Interface edits to a minibinder against the bacterial arginine repressor

The starting design was a 78-residue minibinder that laid three helices and a short C-terminal strand against the bacterial arginine repressor. No binding was measured, and every structure and outcome described here came from computational prediction.

Target sequence: MPTAKQTRHNMIRNVLRDERIDTHESMAGALSRHGIDVSQSTLSKDLRELSVVRVPQADGGFRYSLSDGVQHVDRGVLERELRDYVTEVDRAGNIIVIKTLSGHAQAVCEAVDRMAWPEVMGTLAGENTIFVISATPTQSQGLSVRMENLTGLSAGKDS

Starting design: MSATEEVRRVQRAIERARTSAELRERRRRRGSRSDESLVEFARALADAIGLPFDRERAHVLLDIVEEAGFRVRFRLRS

Predicted structure:
């Protein structure tokens, strides 16, 4: 028997697949139309647990979106993807610059999202370069240590 | 290329895109609705690349970054 949380999470996935949602208010409204009432604090936890991110819309602005495959994330697989495809890690201030094998920046960026590290606020992805943004240099430094440990690379201090 | 040099390259691309873009319509489309996760991310990004931060133009900054060729993703903070 699914729990209330599982039922709510499934509805959130369905809404995000079927509708364009760009605010907590519009998500709460959609859930209410489907018979689910939830406090703002519970909804915020749900969206974080589901690894919901903001992504660009074709006509401007950003919408809520799921990171693919979130429910049972095998951390070992994600860590291997980072080890296999990340070629350089460097840091300046509150930004980490990640170089990847050509054509793998999107997959690496998704792996970073799915690791759900609290230090990550967001990412910019090019073709073989990713920028990972933290709120503070201290958080970025901690994240850099995590990346070095996972990939076996040394982040350059001189930039 | 060092991280600092990569950041400066992005910084210059953003400045050129911002100067030439004139993206007033995108601000009107958002209708001044509150979006704290977008604002917090844009502030952190502006800090990272050494640009002044303007809360009213937070989404314009992200639109310009997209036009510069980077796909933006950011987390919900609340």
């Amino acid at each position: 028997m699914p729990t209330a949380k599982q039922t709510r999470h499934n509805m959130i996935r369905n809404v995000l697949r079927d509708e364009r949602i760009d605010t907590h208010e519009s998500m709460a409204g959609a859930l209410s139309r489907h018979g689910i009432d939830v406090s703002q604090s519970t909804l915020s936890k749900d969206l974080r647990e589901l690894s919901v991110v903001r992504v660009p819309q074709a006509d401007g602005g950003f919408r809520y979106s799921l990171s693919d495959g979130v429910q049972h994330v095998d951390r070992g697989v994600l860590e291997r993807e980072l080890r296999d495809y990340v070629t350089e890690v460097d840091r300046a201030g509150n930004i980490i610059v990640i170089k990847t094998l050509s054509g793998h920046a999107q997959a690496v960026c998704e792996a970073v999202d799915r690791m759900a590290w609290p230090e990550v606020m967001g990412t910019l992805a090019g073709e073989n370069t990713i920028f990972v943004i933290s709120a503070t240099p201290t958080q970025s430094q901690g994240l850099s240590v995590r990346m070095e440990n996972l990939t076996g690379l040394s982040a350059g201090k001189d930039s | 290329m060092s991280a600092t040099e990569e950041v400066r390259r992005v910084q210059r691309a953003i400045e050129r895109a911002r100067t030439s873009a004139e993206l007033r319509e995108r601000r009107r489309r958002r209708g001044s609705r509150s979006d704290e996760s977008l604002v917090e991310f844009a502030r952190a990004l502006a800090d990272a690349i050494g640009l002044p931060f303007d809360r009213e133009r937070a989404h314009v900054l992200l639109d310009i970054v997209e036009e510069a060729g980077f796909r933006v993703r950011f987390r919900l903070r609340s």

The binder's first helix crossed target V97, I95 and F131, while its second brought F41 and L45 onto a hydrophobic surface formed by target M121, L124 and I133. The third helix reached target P56 and F62. The strand and the residues just after it hydrogen-bonded, backbone to backbone, with target A125, T123, R54 and M121. Beyond the strand, binder L76 rested among target L47, V52, R54 and Y64. Each mutant was made from the best design so far, the incumbent, and compared with it. Edits always refer to binder residues.

The first mutant, R29→S with L45→E and V72→H, was a far poorer predicted binder and could not be placed reliably. R29 had formed a salt bridge with target D59, L45 had lain against target L124 and I133, and V72 against target F62 and L124. Burying a charge or a polar ring on that nonpolar surface was probably costly, although the three edits could not be separated.

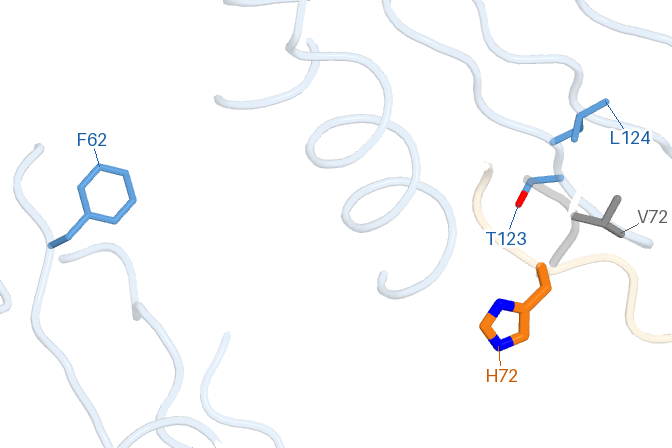
V72→H beside target F62, T123 and L124, with the old side chain in gray, the new one in orange and target residues in blue. These views use one predicted model apiece and draw its polar contacts as dashes; a bond that most other predictions lack is treated as absent in the text.

T4→R was predicted to improve binding, and this mutant became the incumbent. The threonine in the first helix had made no persistent contact, and the arginine only grazed target A92, D158 and S159. A positive charge near the acidic end of the target chain may have helped, but such faint contacts did not establish a cause.

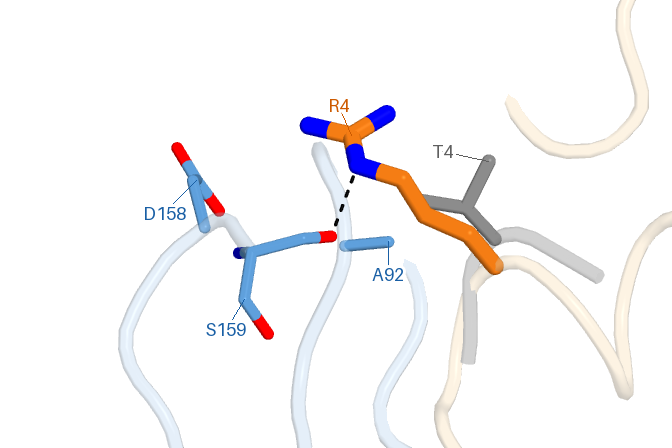
T4→R with target A92, D158 and S159.

E6→S with F70→Y left the score essentially unchanged, and the incumbent stayed. Serine kept the contacts with target V97 and F131 but gave up the salt bridge to K99. In the loop before the strand, tyrosine retained the hold of F70 on target G126 and F131 and added L124. Either both edits were tolerated or their effects cancelled.

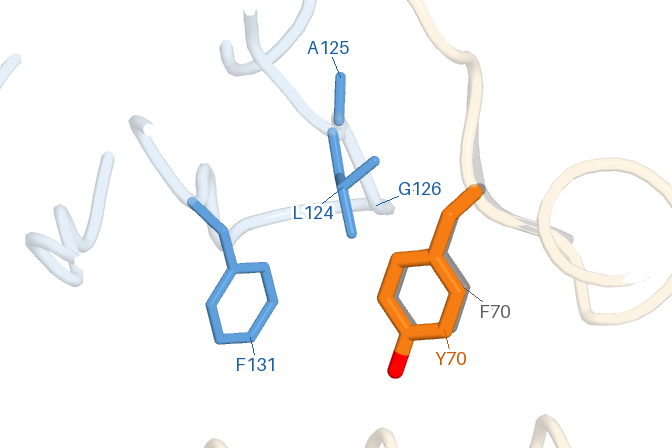
F70→Y with target L124, A125, G126 and F131.

With V7→W and F70→L, the modelled interface deteriorated sharply. Tryptophan extended the valine's contact with target I95 to V97 and F131, while leucine traded target G126 for L124. Binder A3 also moved its backbone hydrogen bond from target D90 to E88, which suggested that the bulky indole had displaced the start of the first helix. Losing the ring at position 70 may have contributed too.

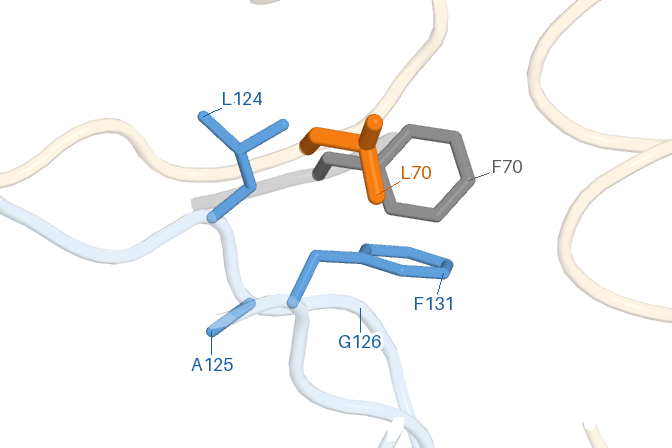
F70→L with target L124, A125, G126 and F131.

The combination of R71→W, R73→K and L76→F was far inferior by the score. Both strand positions kept their backbone hydrogen bonds, and lysine preserved the salt bridge to target D113. The contact with target V55 passed from position 73 to the tryptophan. Phenylalanine met all of the leucine's partners, by now including target H24, and added V53. Binder V7 and V72 lost target I95 and F62 respectively, but the contacts gave no clear account of so large a decline.

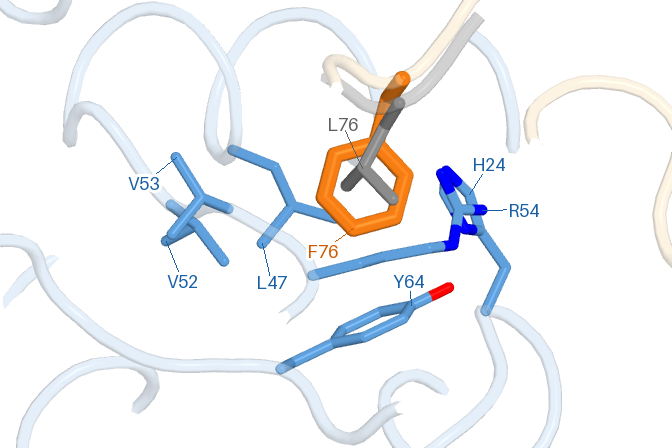
L76→F among target H24, L47, V52, V53, R54 and Y64.

A3→E, L62→M and E66→L together were predicted to impair binding severely, leaving no dependable binding mode. A3 had sat against target D90, R91, A92 and V97, where a glutamate might have been crowded or repelled by the aspartate. The other edits altered the third helix, where L62 had met target F62 and E66 had met target P56, so any of the three could have been responsible.

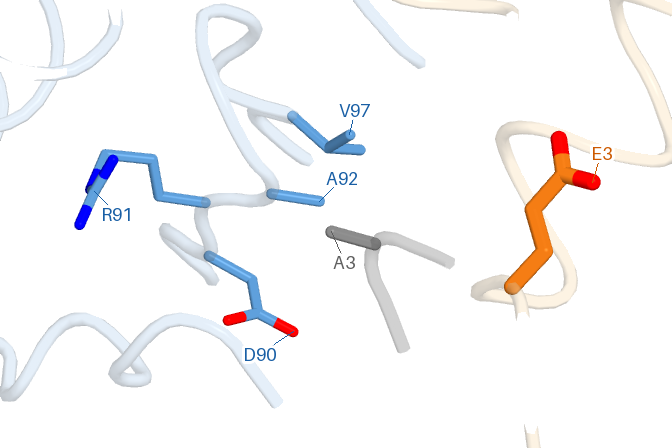
A3→E, overlaid on the earlier design's pose, with target D90, R91, A92 and V97.

V7→I made no appreciable difference to predicted binding and was not retained. Like valine, isoleucine is branched and nonpolar, and it rested on target I95 without its extra carbon finding a new partner.

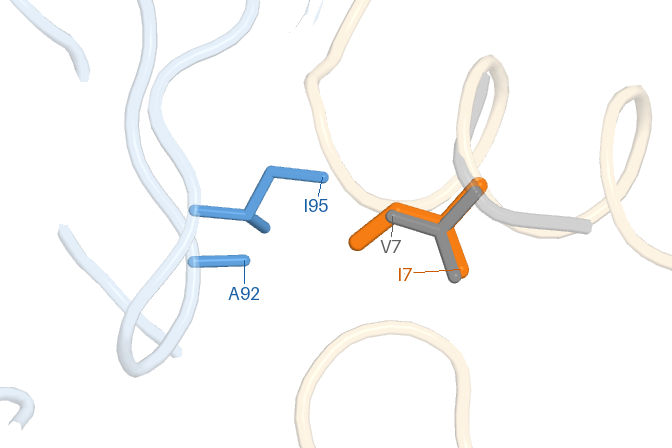
V7→I with target A92 and I95.

The mutant carrying L62→Y, F70→I and R71→I was a much poorer predicted binder, and its position on the target was uncertain. L62 had touched target F62, F70 had covered target G126 and F131, and the backbone of R71 had paired with target A125. Two adjacent β-branched residues may have distorted the entry into the strand, or the tyrosine may have fitted badly.

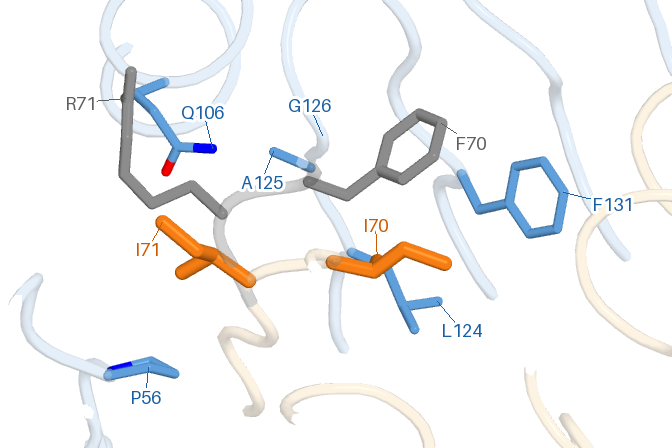
F70→I and R71→I with target P56, Q106, L124, A125, G126 and F131.

The modelled interface deteriorated after R29→Y, A48→S and F74→M. Tyrosine settled against target G60, which the arginine had only brushed, and serine stayed on target I95. Methionine kept both the backbone bond and the packing with target R54, but lost the aromatic contact with target F62. Despite new contacts along the strand, binder V7, L45 and L62 lost hydrophobic partners, which may have outweighed the gains.

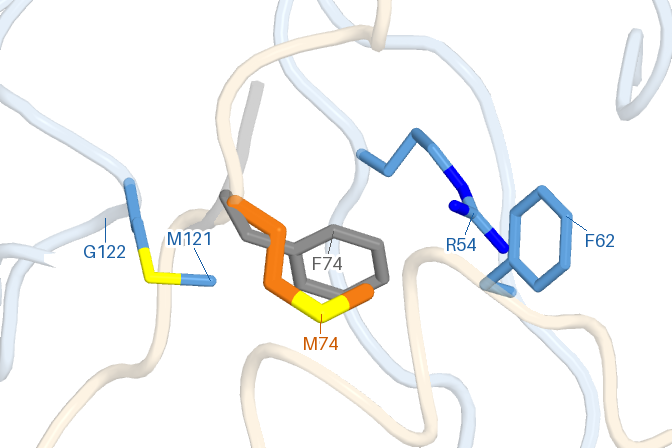
F74→M with target R54, F62, M121 and G122.

H59→F with L76→P was predicted to impair binding greatly. In the third helix, phenylalanine reached target F62, where histidine had made no lasting contact. Proline kept target V52, R54 and Y64 and gained V53, but fell short of H24 and L47, while neighbouring binder R75 lost its packing against target M121. A short, rigid residue probably filled the leucine's pocket poorly.

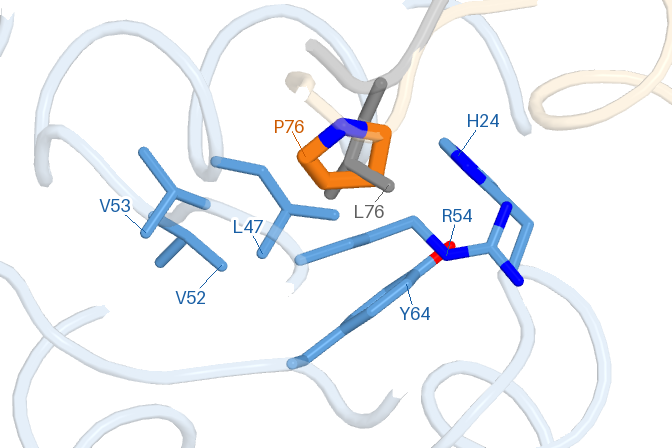
L76→P among target H24, L47, V52, V53, R54 and Y64.

H59→F alone was inferior by the score. The ring lay against target G61 and F62, but binder V72 lost its own contact with that phenylalanine, so one interaction seemed to replace another. The decline was smaller than in the preceding mutant, implying that the proline had carried a cost of its own.

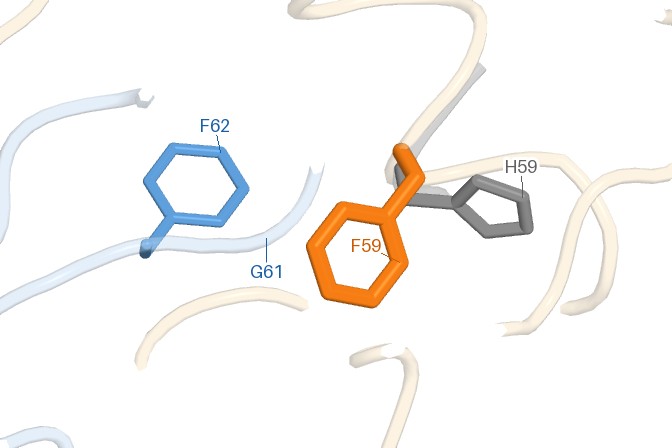
H59→F with target G61 and F62.

L76→Q gave a far poorer predicted binder. Glutamine held none of the leucine's contacts with target H24, L47, V52, R54 and Y64, and the binder shifted. R73 gained a salt bridge to target E110, but binder D35, L62 and E66 came away from target R54, F62 and P56. This single edit suggested that the leucine anchored that side of the interface, in a pocket too nonpolar for an amide.

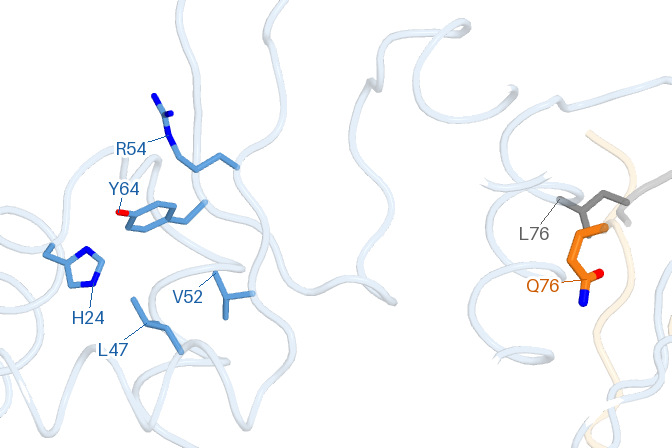
L76→Q among target H24, L47, V52, R54 and Y64.

R4→I, G69→A and L76→M were together far inferior by the score, and no trustworthy complex emerged. The edits removed the charge near the target's C-terminus, restricted a loop glycine that had skimmed target A125, and put a flexible, unbranched chain in place of the pocket leucine. Each was a plausible cause.

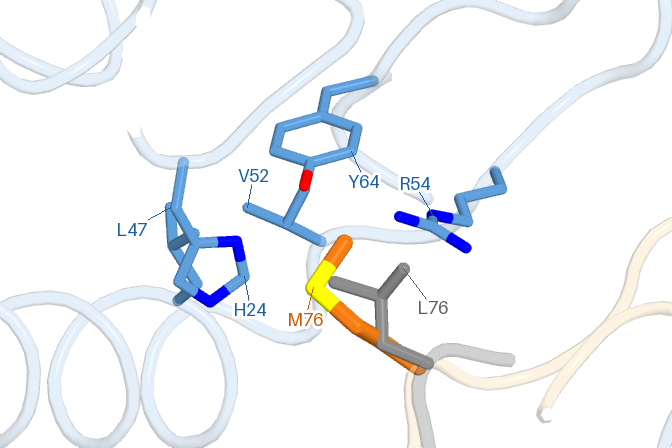
L76→M among target H24, L47, V52, R54 and Y64.

D35→P with E40→D was predicted to impair binding. Proline still touched target R54 but could not form the aspartate's salt bridge, whereas position 40 remained in only marginal contact with target M121. Binder L62 and V72 both left target F62. The lost charge pair, or a stiffened loop, offered the likeliest explanation.

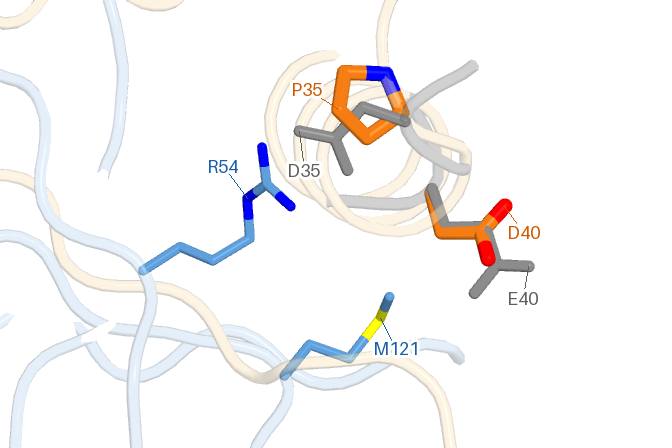
D35→P and E40→D with target R54 and M121.

With V10→L and H59→F, the modelled interface improved, and both edits entered the incumbent. Valine had reached only target F131, while the longer leucine spanned F131 and L124. Binder F41 also gained target L124, and F70 gained A125. F59 again met target F62 as binder V72 lost it. Since H59→F alone had been unfavourable, the gain pointed to the leucine, probably through tighter packing around target L124.

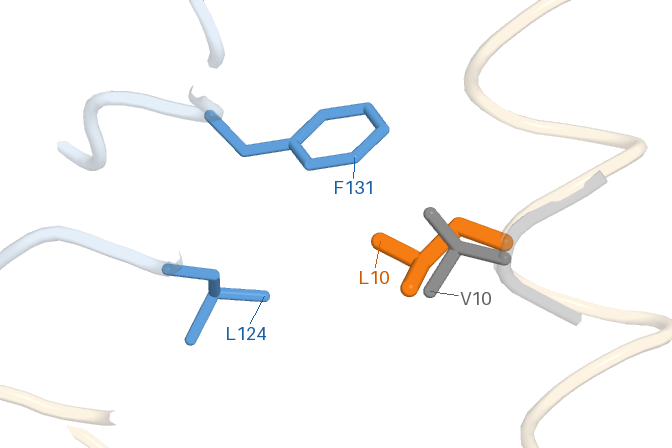
V10→L with target L124 and F131.

The reversions R4→T and L10→V produced a much poorer predicted binder. Position 4 skimmed target A92 with either residue, but valine no longer reached target L124. Binder V7, F70 and R73 lost their contacts with target I95, A125 and V55, although R71 gained a hydrogen bond to target Q106. The result agreed with the earlier gains at both positions.

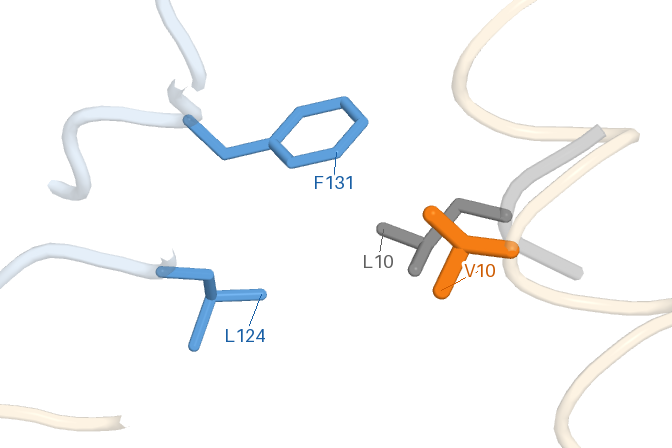
L10→V with target L124 and F131.

The mutant with V7→I, L38→V and A48→G was superior by the score and replaced the incumbent. Isoleucine now covered target V97 and F131 as well as I95. In the second helix, V38 gave up the leucine's contact with target F62 and just reached R54, G48 only brushed target N94 and I95, and L45 lost target I133. As V7→I had been neutral before, the smaller residues or the nearby L10 may have let it seat more fully, but no single edit could be credited.

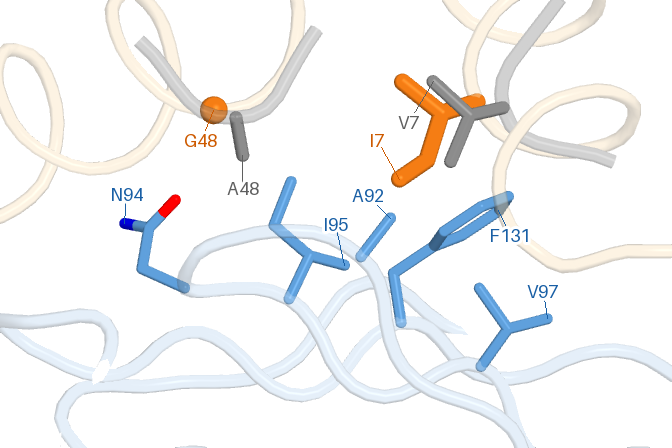
V7→I and A48→G with target A92, N94, I95, V97 and F131.

This last mutant was the best overall, a far better predicted binder than the starting design, with a confidently modelled interface. It carried T4→R, V7→I, V10→L, L38→V, A48→G and H59→F.

Final design: MSAREEIRRLQRAIERARTSAELRERRRRRGSRSDESVVEFARALADGIGLPFDRERAFVLLDIVEEAGFRVRFRLRS

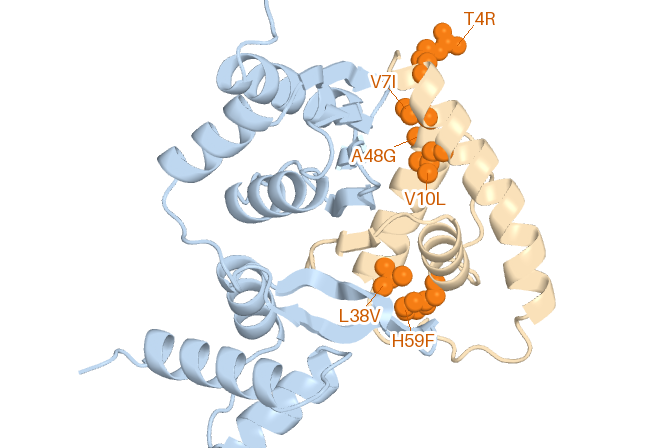
The whole final complex, with the target in pale blue, the binder in pale orange and side chains that differ from the start as orange spheres.

Taken together, the predictions favoured a binder that covered target I95, V97, L124 and F131 with closely fitted hydrophobic side chains. Leucine served at binder position 10 and valine or isoleucine at 7, with an aromatic ring at 70 and with F41, L45, V65 and V72 gathered around target L124. A second anchor was L76, in the pocket of target H24, L47, V52, R54 and Y64; every mutant replacing it fared far worse, though only glutamine was tested alone. The best design also kept the backbone pairing of residues 71 and 73 to 75, the ring of F74 against target F62, and salt bridges from D35 and R73 to target R54 and D113. Arginine was preferred to threonine at position 4, for reasons that remained unclear. The predictions argued against a polar residue or proline at 76 and, less directly, against bulk at 3 or 7 and polar groups at 45 or 72. An added contact, such as that of F59, was not in itself a gain when existing packing was lost.